# Engineering a nanobody against a cupin domain-containing protein

The target was a cupin domain-containing protein from Actinomycetota.

Target sequence: MLIARTPQSNHAPQDWFTGDVWYEELIVAPEPFSLRMLSVHFAPGARSWWHTHPVEQVIHVTEGTALVQREGELVRAVAAGESVWFEPGVSHWHGAAPGTFMTHLAAQQADAAGETVAWLRPVTDAEYRAA

Starting nanobody, numbered sequentially along the chain: QVQLQESGGGSVQAGGSLKLSCAASGRISSNPIYGWFRQAPGQDREFVATITSKGKTYYADSVKGRFTISRDNAKNTGYLQMNSLKPEDTAVYYCAASVPSSGSDPFGKKYWGQGTQVTVSS

Structure prediction before any mutation:
């Protein structure tokens, strides 16, 4: 059993996010396991790049309103208390709706090669506004 | 530590072609994702192209149909073939390589090259 009590808040890498984003690693499973849970905070208009996971990803919105988009589909809003499951290998992004901060939990695992995420490209302002 | 070295930049006339290379060296434990970005003076760095470890490609709309990203896994090298070059393609071009996360890095790492100048004159 592992208890994590006071996670450090960090700026998310600007290489993978647009706008102001912070995160805490709430828990990281010890080896040989790879389950990782984060709390991720987005300023209004902030969002991830388009990315994939080699294993599935779940996000759960705890505050504000998220925008999410699966490649080839329309942008959708996700309210606090709601969750999204993302398929392995499918390109997607998530971020805060305009005019609000958004916080979500993220749960994800690594594959056998240790990969958890593949970052593809930024989400343009035009793509973001098409919501 | 991964190091990236761009090459193949230079000056060409409009309508010309250049091929950029990005050689990755150091400790690379898997085939990285290669990306190309560019920055013109007074502009933000903009996305150009990405190629995944499995060869899937993505392009900015401004270069689609003119630029081709490719990779040679045996050489740990990414490439950007730029055809039908226009003056608005003038910029410093940066290679990026993304590698898997470690236990202390939940997002993985991105490494940047130093940039190579591409100048397209009319």
């Amino acid at each position: 059993m592992l208890i994590a009590r006071t996670p450090q808040s960090n700026h998310a890498p600007q290489d993978w996010f647009t706008g102001d984003v912070w995160y805490e690693e709430l828990i990281v499973a010890p080896e040989p396991f790879s389950l990782r849970m984060l709390s991720v905070h987005f300023a209004p208009g902030a969002r991830s790049w388009w990315h994939t996971h080699p294993v599935e990803q779940v996000i759960h919105v705890t505050e504000g309103t998220a925008l999410v988009q699966r490649e080839g589909e329309l942008v959708r809003a996700v309210a606090a208390g709601e969750s999204v499951w993302f398929e392995p290998g499918v390109s997607h992004w998530h971020g805060a709706a305009p005019g609000t901060f958004m916080t979500h939990l993220a749960a994800q695992q690594a594959d056998a090669a240790g990969e958890t995420v593949a970052w593809l490209r930024p989400v343009t302002d035009a793509e973001y506004r098409a919501a | 530590q991964v190091q990236l070295q761009e090459s193949g930049g230079g000056s060409v006339q409009a309508g010309g072609s250049l091929k950029l290379s990005c050689a990755a060296s150091g400790r690379i434990s898997s085939n990285p994702i290669y990306g190309w970005f560019r920055q013109a003076p007074g502009q933000d760095r903009e996305f150009v192209a990405t190629i995944t470890s499995k060869g899937k490609t993505y392009y900015a709309d401004s270069v689609k149909g003119r630029f081709t990203i490719s990779r040679d896994n045996a050489k740990n090298t990414g490439y950007l073939q730029m055809n039908s070059l226009k003056p608005e393609d003038t910029a410093v071009y940066y290679c990026a390589a993304s590698v898997p996360s470690s236990g202390s890095d939940p997002f993985g790492k991105k490494y940047w090259g130093q940039g190579t100048q591409v100048t397209v004159s009319s």

All structures and binding outcomes here rest on computed predictions, not measurements.

## The CDR3 loop

Round 1. Following D105T and P106S in the binder's CDR3, the complex showed greatly impaired predicted binding. P106 had rested against target Y23, E25, R36 and L38, whereas D105 only grazed R36. The variant could not be placed reliably. Losing the rigid proline ring was a plausible cause, although neither replacement was tested alone.

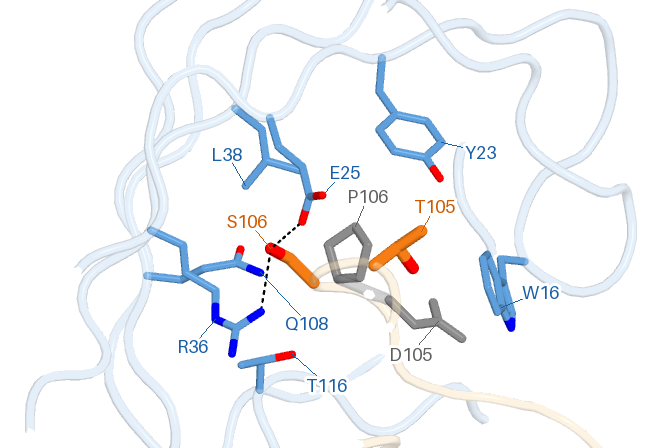
P106S and D105T near target Y23, E25, R36 and L38, with old side chains gray, new ones orange and target residues blue. In every panel, a dashed line is a polar contact in that particular model; the text counts only contacts that most of the models share.

Round 2. With F107T and G108R, predicted binding went down sharply. Binder F107 had packed among target P13, W16, F17, Y23 and W119, while G108 brushed W16. No dependable arrangement emerged, perhaps because threonine was too small and polar for this aromatic cluster.

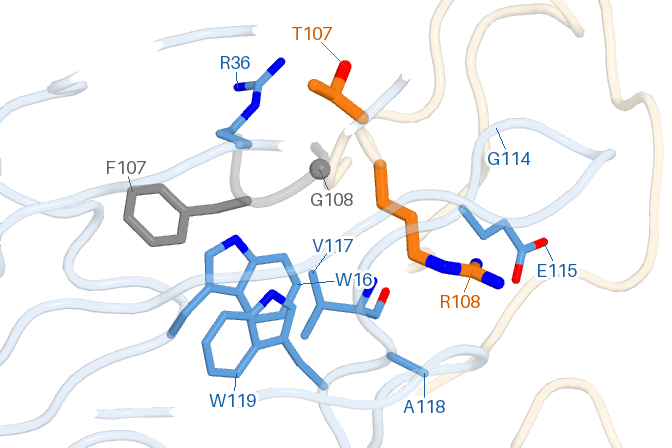
F107T and G108R, laid onto the earlier pose, near target W16, V117 and W119.

Round 3. The interface after S102I and D105W was predicted to be less stable. Both original residues had lightly touched target R36. The tryptophan did no more despite its size, the isoleucine found no lasting partner, and binder P106 lost its packing against R36.

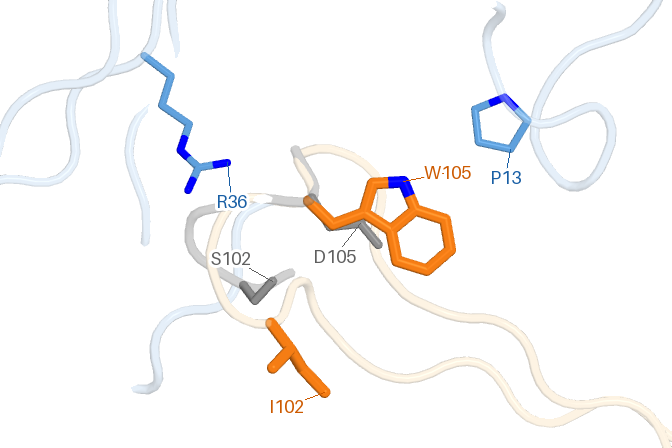
S102I and D105W with target P13 and R36.

Round 4. The binder received S101W, S104I, P106E and F107M. The predicted outcome was a large decline in binding, with no trustworthy pose. The replacements removed the serine that hydrogen-bonded to target T116, along with the packed rings of binder P106 and F107. Any of these losses could have mattered.

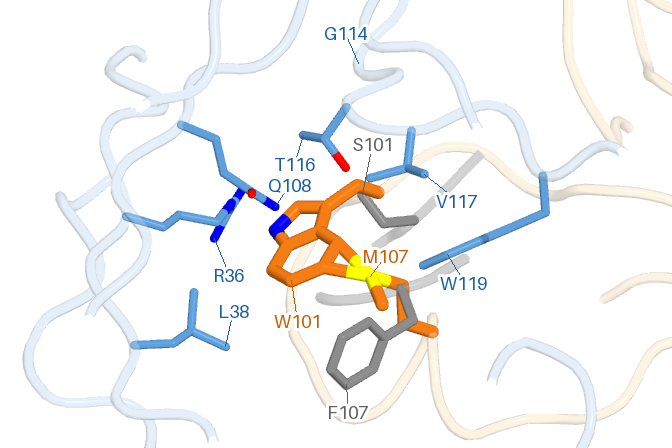
F107M and S101W with target L38, T116 and W119.

Round 5. Introducing S30R in CDR1 together with F107I gave a steep decline in predicted binding. R30 gained packing and a hydrogen bond to the backbone of target A113. I107 still met target P13, W16 and Y23 but no longer packed against F17 or W119, suggesting that a branched chain substituted poorly for the ring. Binder G103 and P106 also lost contacts with target R36.

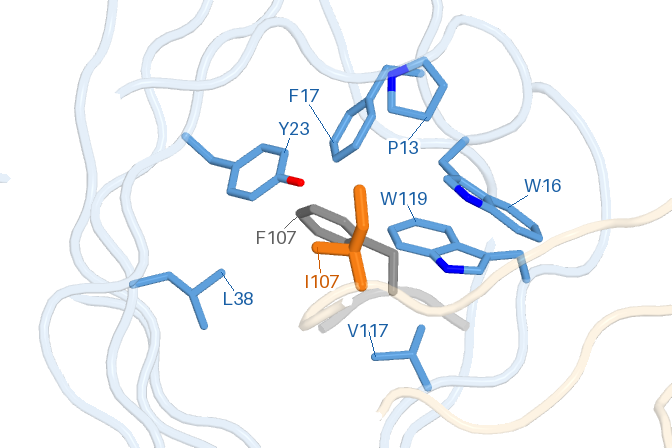
F107I among target P13, W16, F17, Y23 and W119.

## CDR2 and its neighbouring loops

Round 6. With Y58P, P100A, S104V and G108K included, the binder was expected to fall far short of the running best, and its placement was uncertain. Y58 in CDR2 had lain against target L120 and R121, and P100 against target E115. Proline at 58 removed a broad packing surface and may have distorted the backbone.

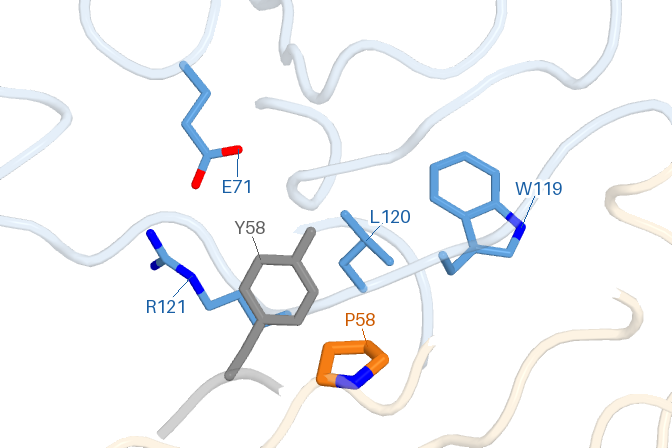
Y58P near target E71, L120 and R121.

Round 7. Following T52V, G103V, S104T and F107A, the complex showed much weaker predicted binding and no settled geometry. Alanine lacked the ring that had met the target's aromatic cluster. Valine may also have constrained binder position 103, whose backbone had hydrogen-bonded to target R36.

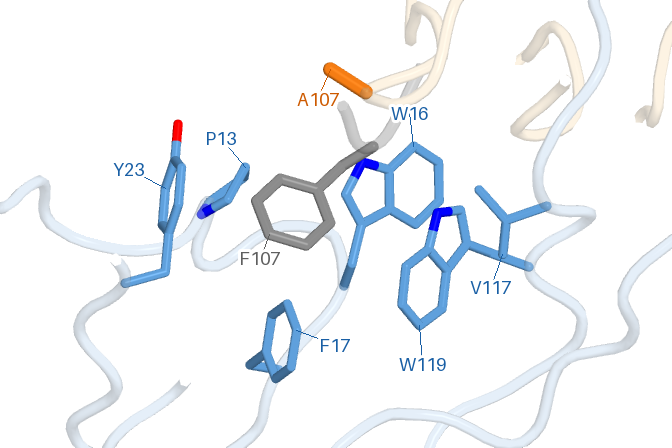
F107A, laid onto the earlier pose, among target W16, F17, Y23 and W119.

Round 8. With I33T, Y58K, S98H and D105R, modelled binding dropped steeply. Binder I33, Y58 and S98 had packed against target A118, the L120–R121 pair and W16, respectively. New positive charges near target R121 and R36 might have been repelled, but there was no reliable structure to check.

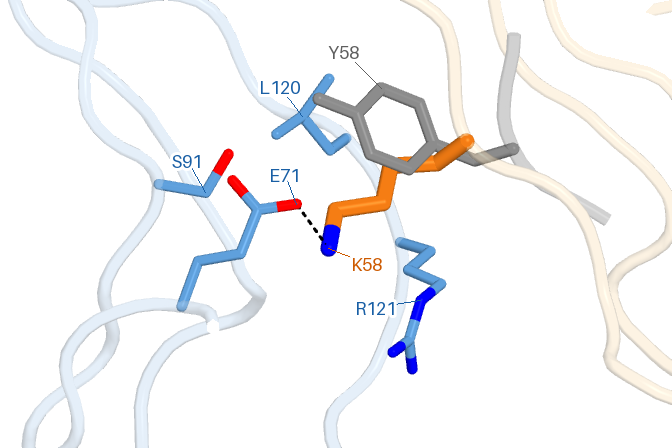
Y58K near target E71, S91, L120 and R121.

Round 9. The interface after I33L, S98M, G108I and K110T was predicted to be far less stable, and its contacts could not be assigned. Binder K110 had hydrogen-bonded to the backbone of target D15 and lain along D15, W16 and W49. Shortening it while enlarging binder residues 98 and 108 may have spoiled the fit around W16.

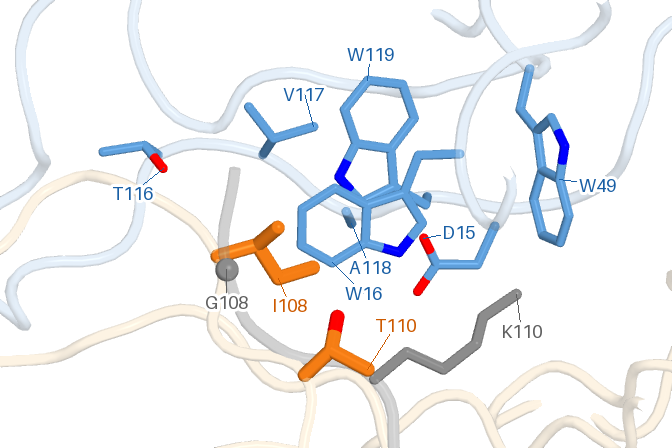
K110T and G108I with target D15, W16 and W49.

Round 10. CDR2 received T50K and T52S. The outcome was a large decline in computed binding, without a credible pose. T50 had packed against target L120 and hydrogen-bonded to its backbone, whereas T52 merely skimmed it. A long, charged lysine probably could not reproduce that close fit.

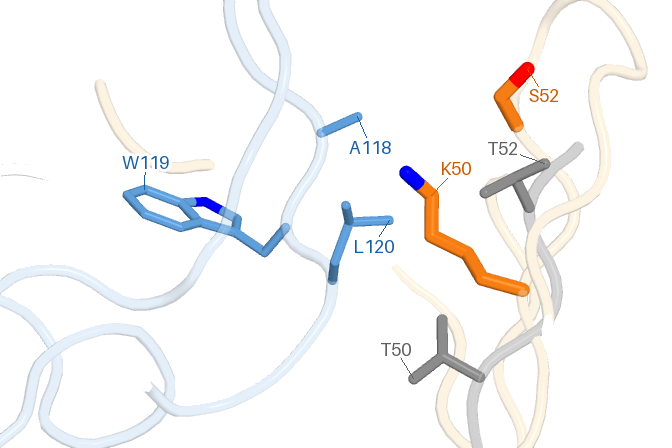
T50K and T52S beside target A118, W119 and L120.

Round 11. Introducing T52L, S101Q, P106Y and F107M greatly reduced predicted binding and left the binder's position unresolved. Tyrosine may have been too bulky for the proline's site beside target Y23 and R36, and flexible methionine lacked phenylalanine's flat packing face.

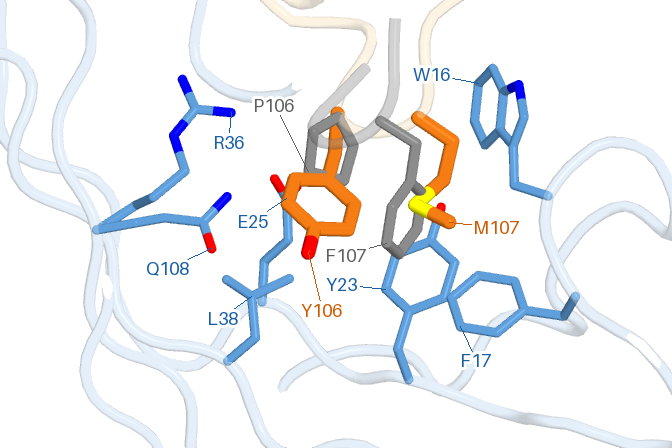
F107M and P106Y with target W16, F17, Y23 and R36.

Round 12. Carrying T50M, S101W, P106L and G108I, the binder was predicted to trail the running best by a wide margin. The hydroxyl-bearing residues that had bonded to target L120 and T116 were gone. Every replacement also added bulk, so crowding was possible, though no convincing complex was obtained.

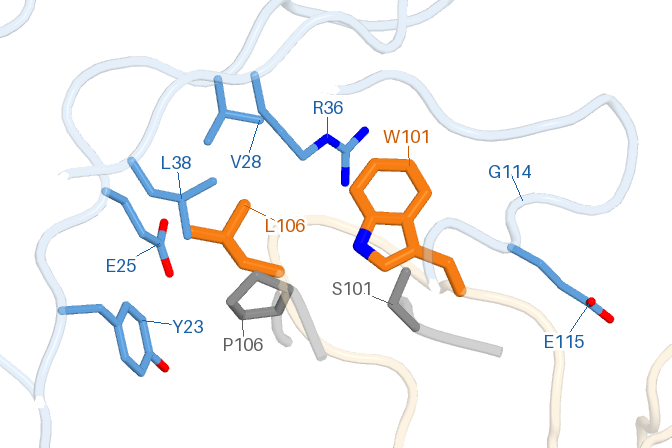
P106L and S101W with target Y23, E25, R36 and E115.

## The flanks of CDR3 and the surrounding loops

Round 13. Following K54S and S98I, the complex showed impaired predicted binding. Binder position 54 had no steady partner before or after. I98 packed against target W16 as serine had, and the backbone of binder F107 gained a hydrogen bond to W16. These contacts did not explain the decline. The starting design remained the running best.

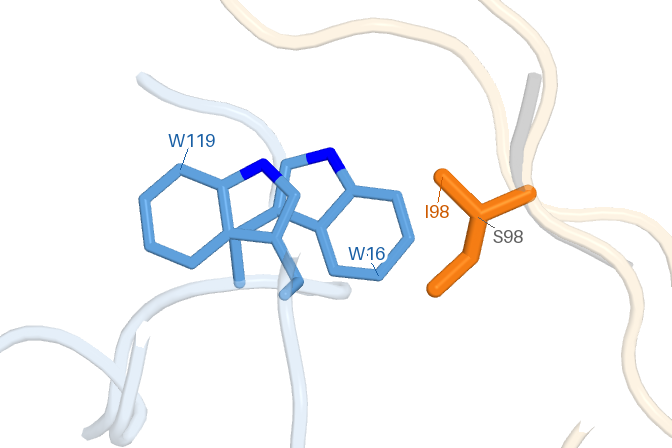
S98I beside target W16 and W119.

Round 14. With S101G and G103R, predicted binding went up. Where S101 had hydrogen-bonded to target T116, G101 paired with the backbones of target T116 and V117, perhaps through glycine's greater freedom. R103 kept the backbone bond to target R36, packed against E31, S34 and A110, and formed a salt bridge with E31.

The backbones of binder S102 and F107 gained bonds to target T116 and W16, respectively, while P106 lost its packing on target E25. Both replacements entered the running best, their separate contributions unknown.

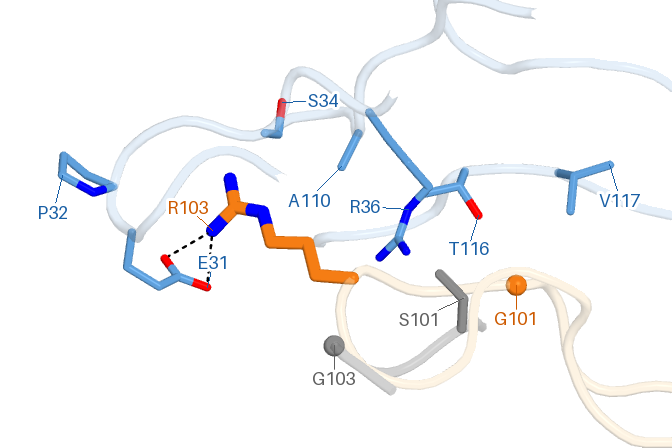
G103R and S101G with target E31, S34, R36, T116 and V117.

Round 15. The interface after N31R and I33V in CDR1 was predicted to be about as stable as before. Previously unengaged position 31 formed a salt bridge with target E115, position 33 stayed marginal, and binder Y58 gained packing on target E71. The salt bridge may have barely repaid the cost of shedding water. This variant was not kept.

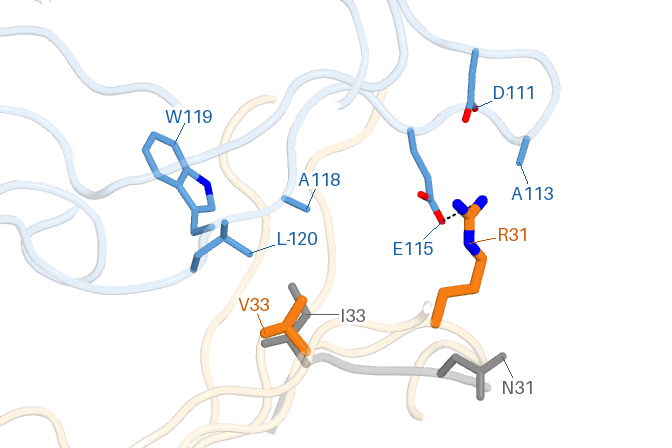
I33V and N31R with target E115, A118, W119 and L120.

Round 16. The running best received T50F, K56N, G108F and K110W. The result was a large predicted decline in binding, with no well-defined pose. Asparagine could not maintain K56's salt bridge to target E71, and the new aromatic rings may have crowded target L120 and W16.

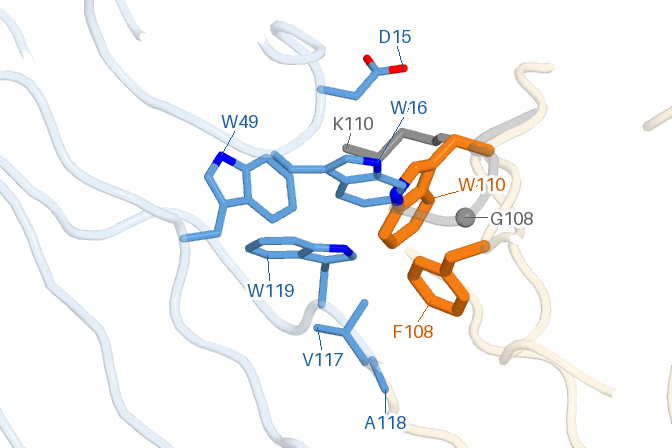
K110W and G108F, laid onto the earlier pose, near target D15, W16 and W49.

Round 17. Introducing I33W, G101P, S102T and F107V gave much poorer predicted binding and an indeterminate interface. Proline has no backbone NH and probably disrupted glycine's pairing with target T116 and V117. Valine also offered the target's aromatic cluster less surface than phenylalanine.

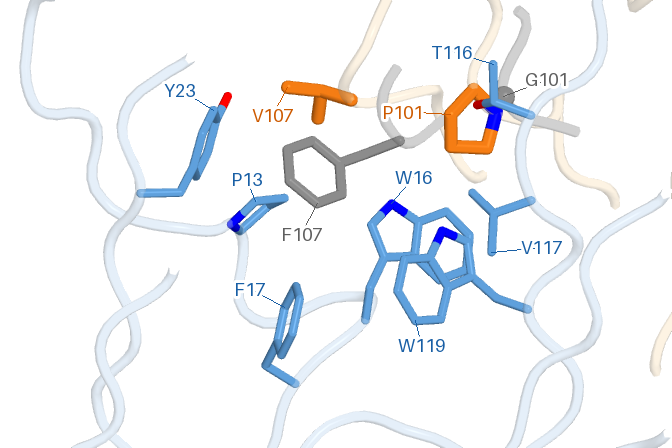
F107V and G101P with target W16, F17, Y23, T116 and V117.

Round 18. With N31R, S98L, S102T and K110I included, the binder was predicted to outbind the running best, and all these replacements were kept. L98 and I110 preserved packing against target W16, suggesting that nonpolar chains suited its ring, although isoleucine at 98 had been part of a decline in round 13. T102 retained the backbone bond to target T116, and this time R31 made no persistent contact.

I110 still met target D15 but lacked lysine's hydrogen bond to it and contact with W49, and binder F107 lost its packing on target W119. The contacts alone therefore did not explain the gain, and no single replacement could be credited.

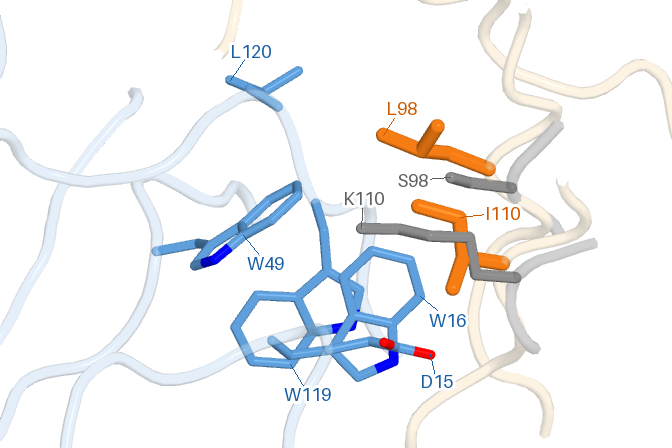
K110I and S98L with target D15, W16, W49 and W119.

## The whole interface

The best design carried N31R, S98L, S101G, S102T, G103R and K110I, and its predicted binding was far better than that of the start.

Final sequence: QVQLQESGGGSVQAGGSLKLSCAASGRISSRPIYGWFRQAPGQDREFVATITSKGKTYYADSVKGRFTISRDNAKNTGYLQMNSLKPEDTAVYYCAALVPGTRSDPFGKIYWGQGTQVTVSS

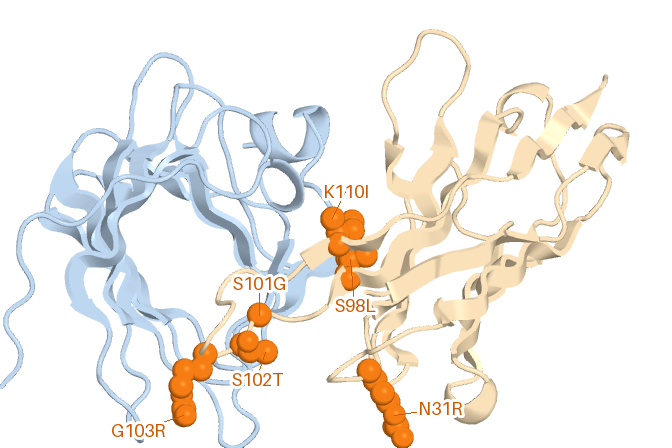
The final complex, with the target pale blue, the binder pale orange and side chains that differ from the start as orange spheres.

The predictions favored a CDR3 with phenylalanine at 107, against target P13, F17 and Y23, and proline at 106, against target R36. Every variant that altered either fared far worse, though always with other replacements present. They also favored glycine at 101 together with arginine at 103. In the confidently modelled final complex, G101 paired with the backbones of target T116 and V117, while R103 met target S34, R36 and G114 without its earlier salt bridge. Leucine at 98 and isoleucine at 110 suited target W16 as part of a set.

Outside CDR3, the predictions favored keeping the binder's small, polar T50 at the backbone of target L120, positive K56 opposite target E71, and aromatic Y58 against target L120 and R121. Framework F37 and F47, never varied, packed against target W49 and the R121–P122 pair, respectively. The predictions disfavored combinations that removed the rings at binder positions 58, 106 or 107, replaced D105, or put large side chains at 50 or 108.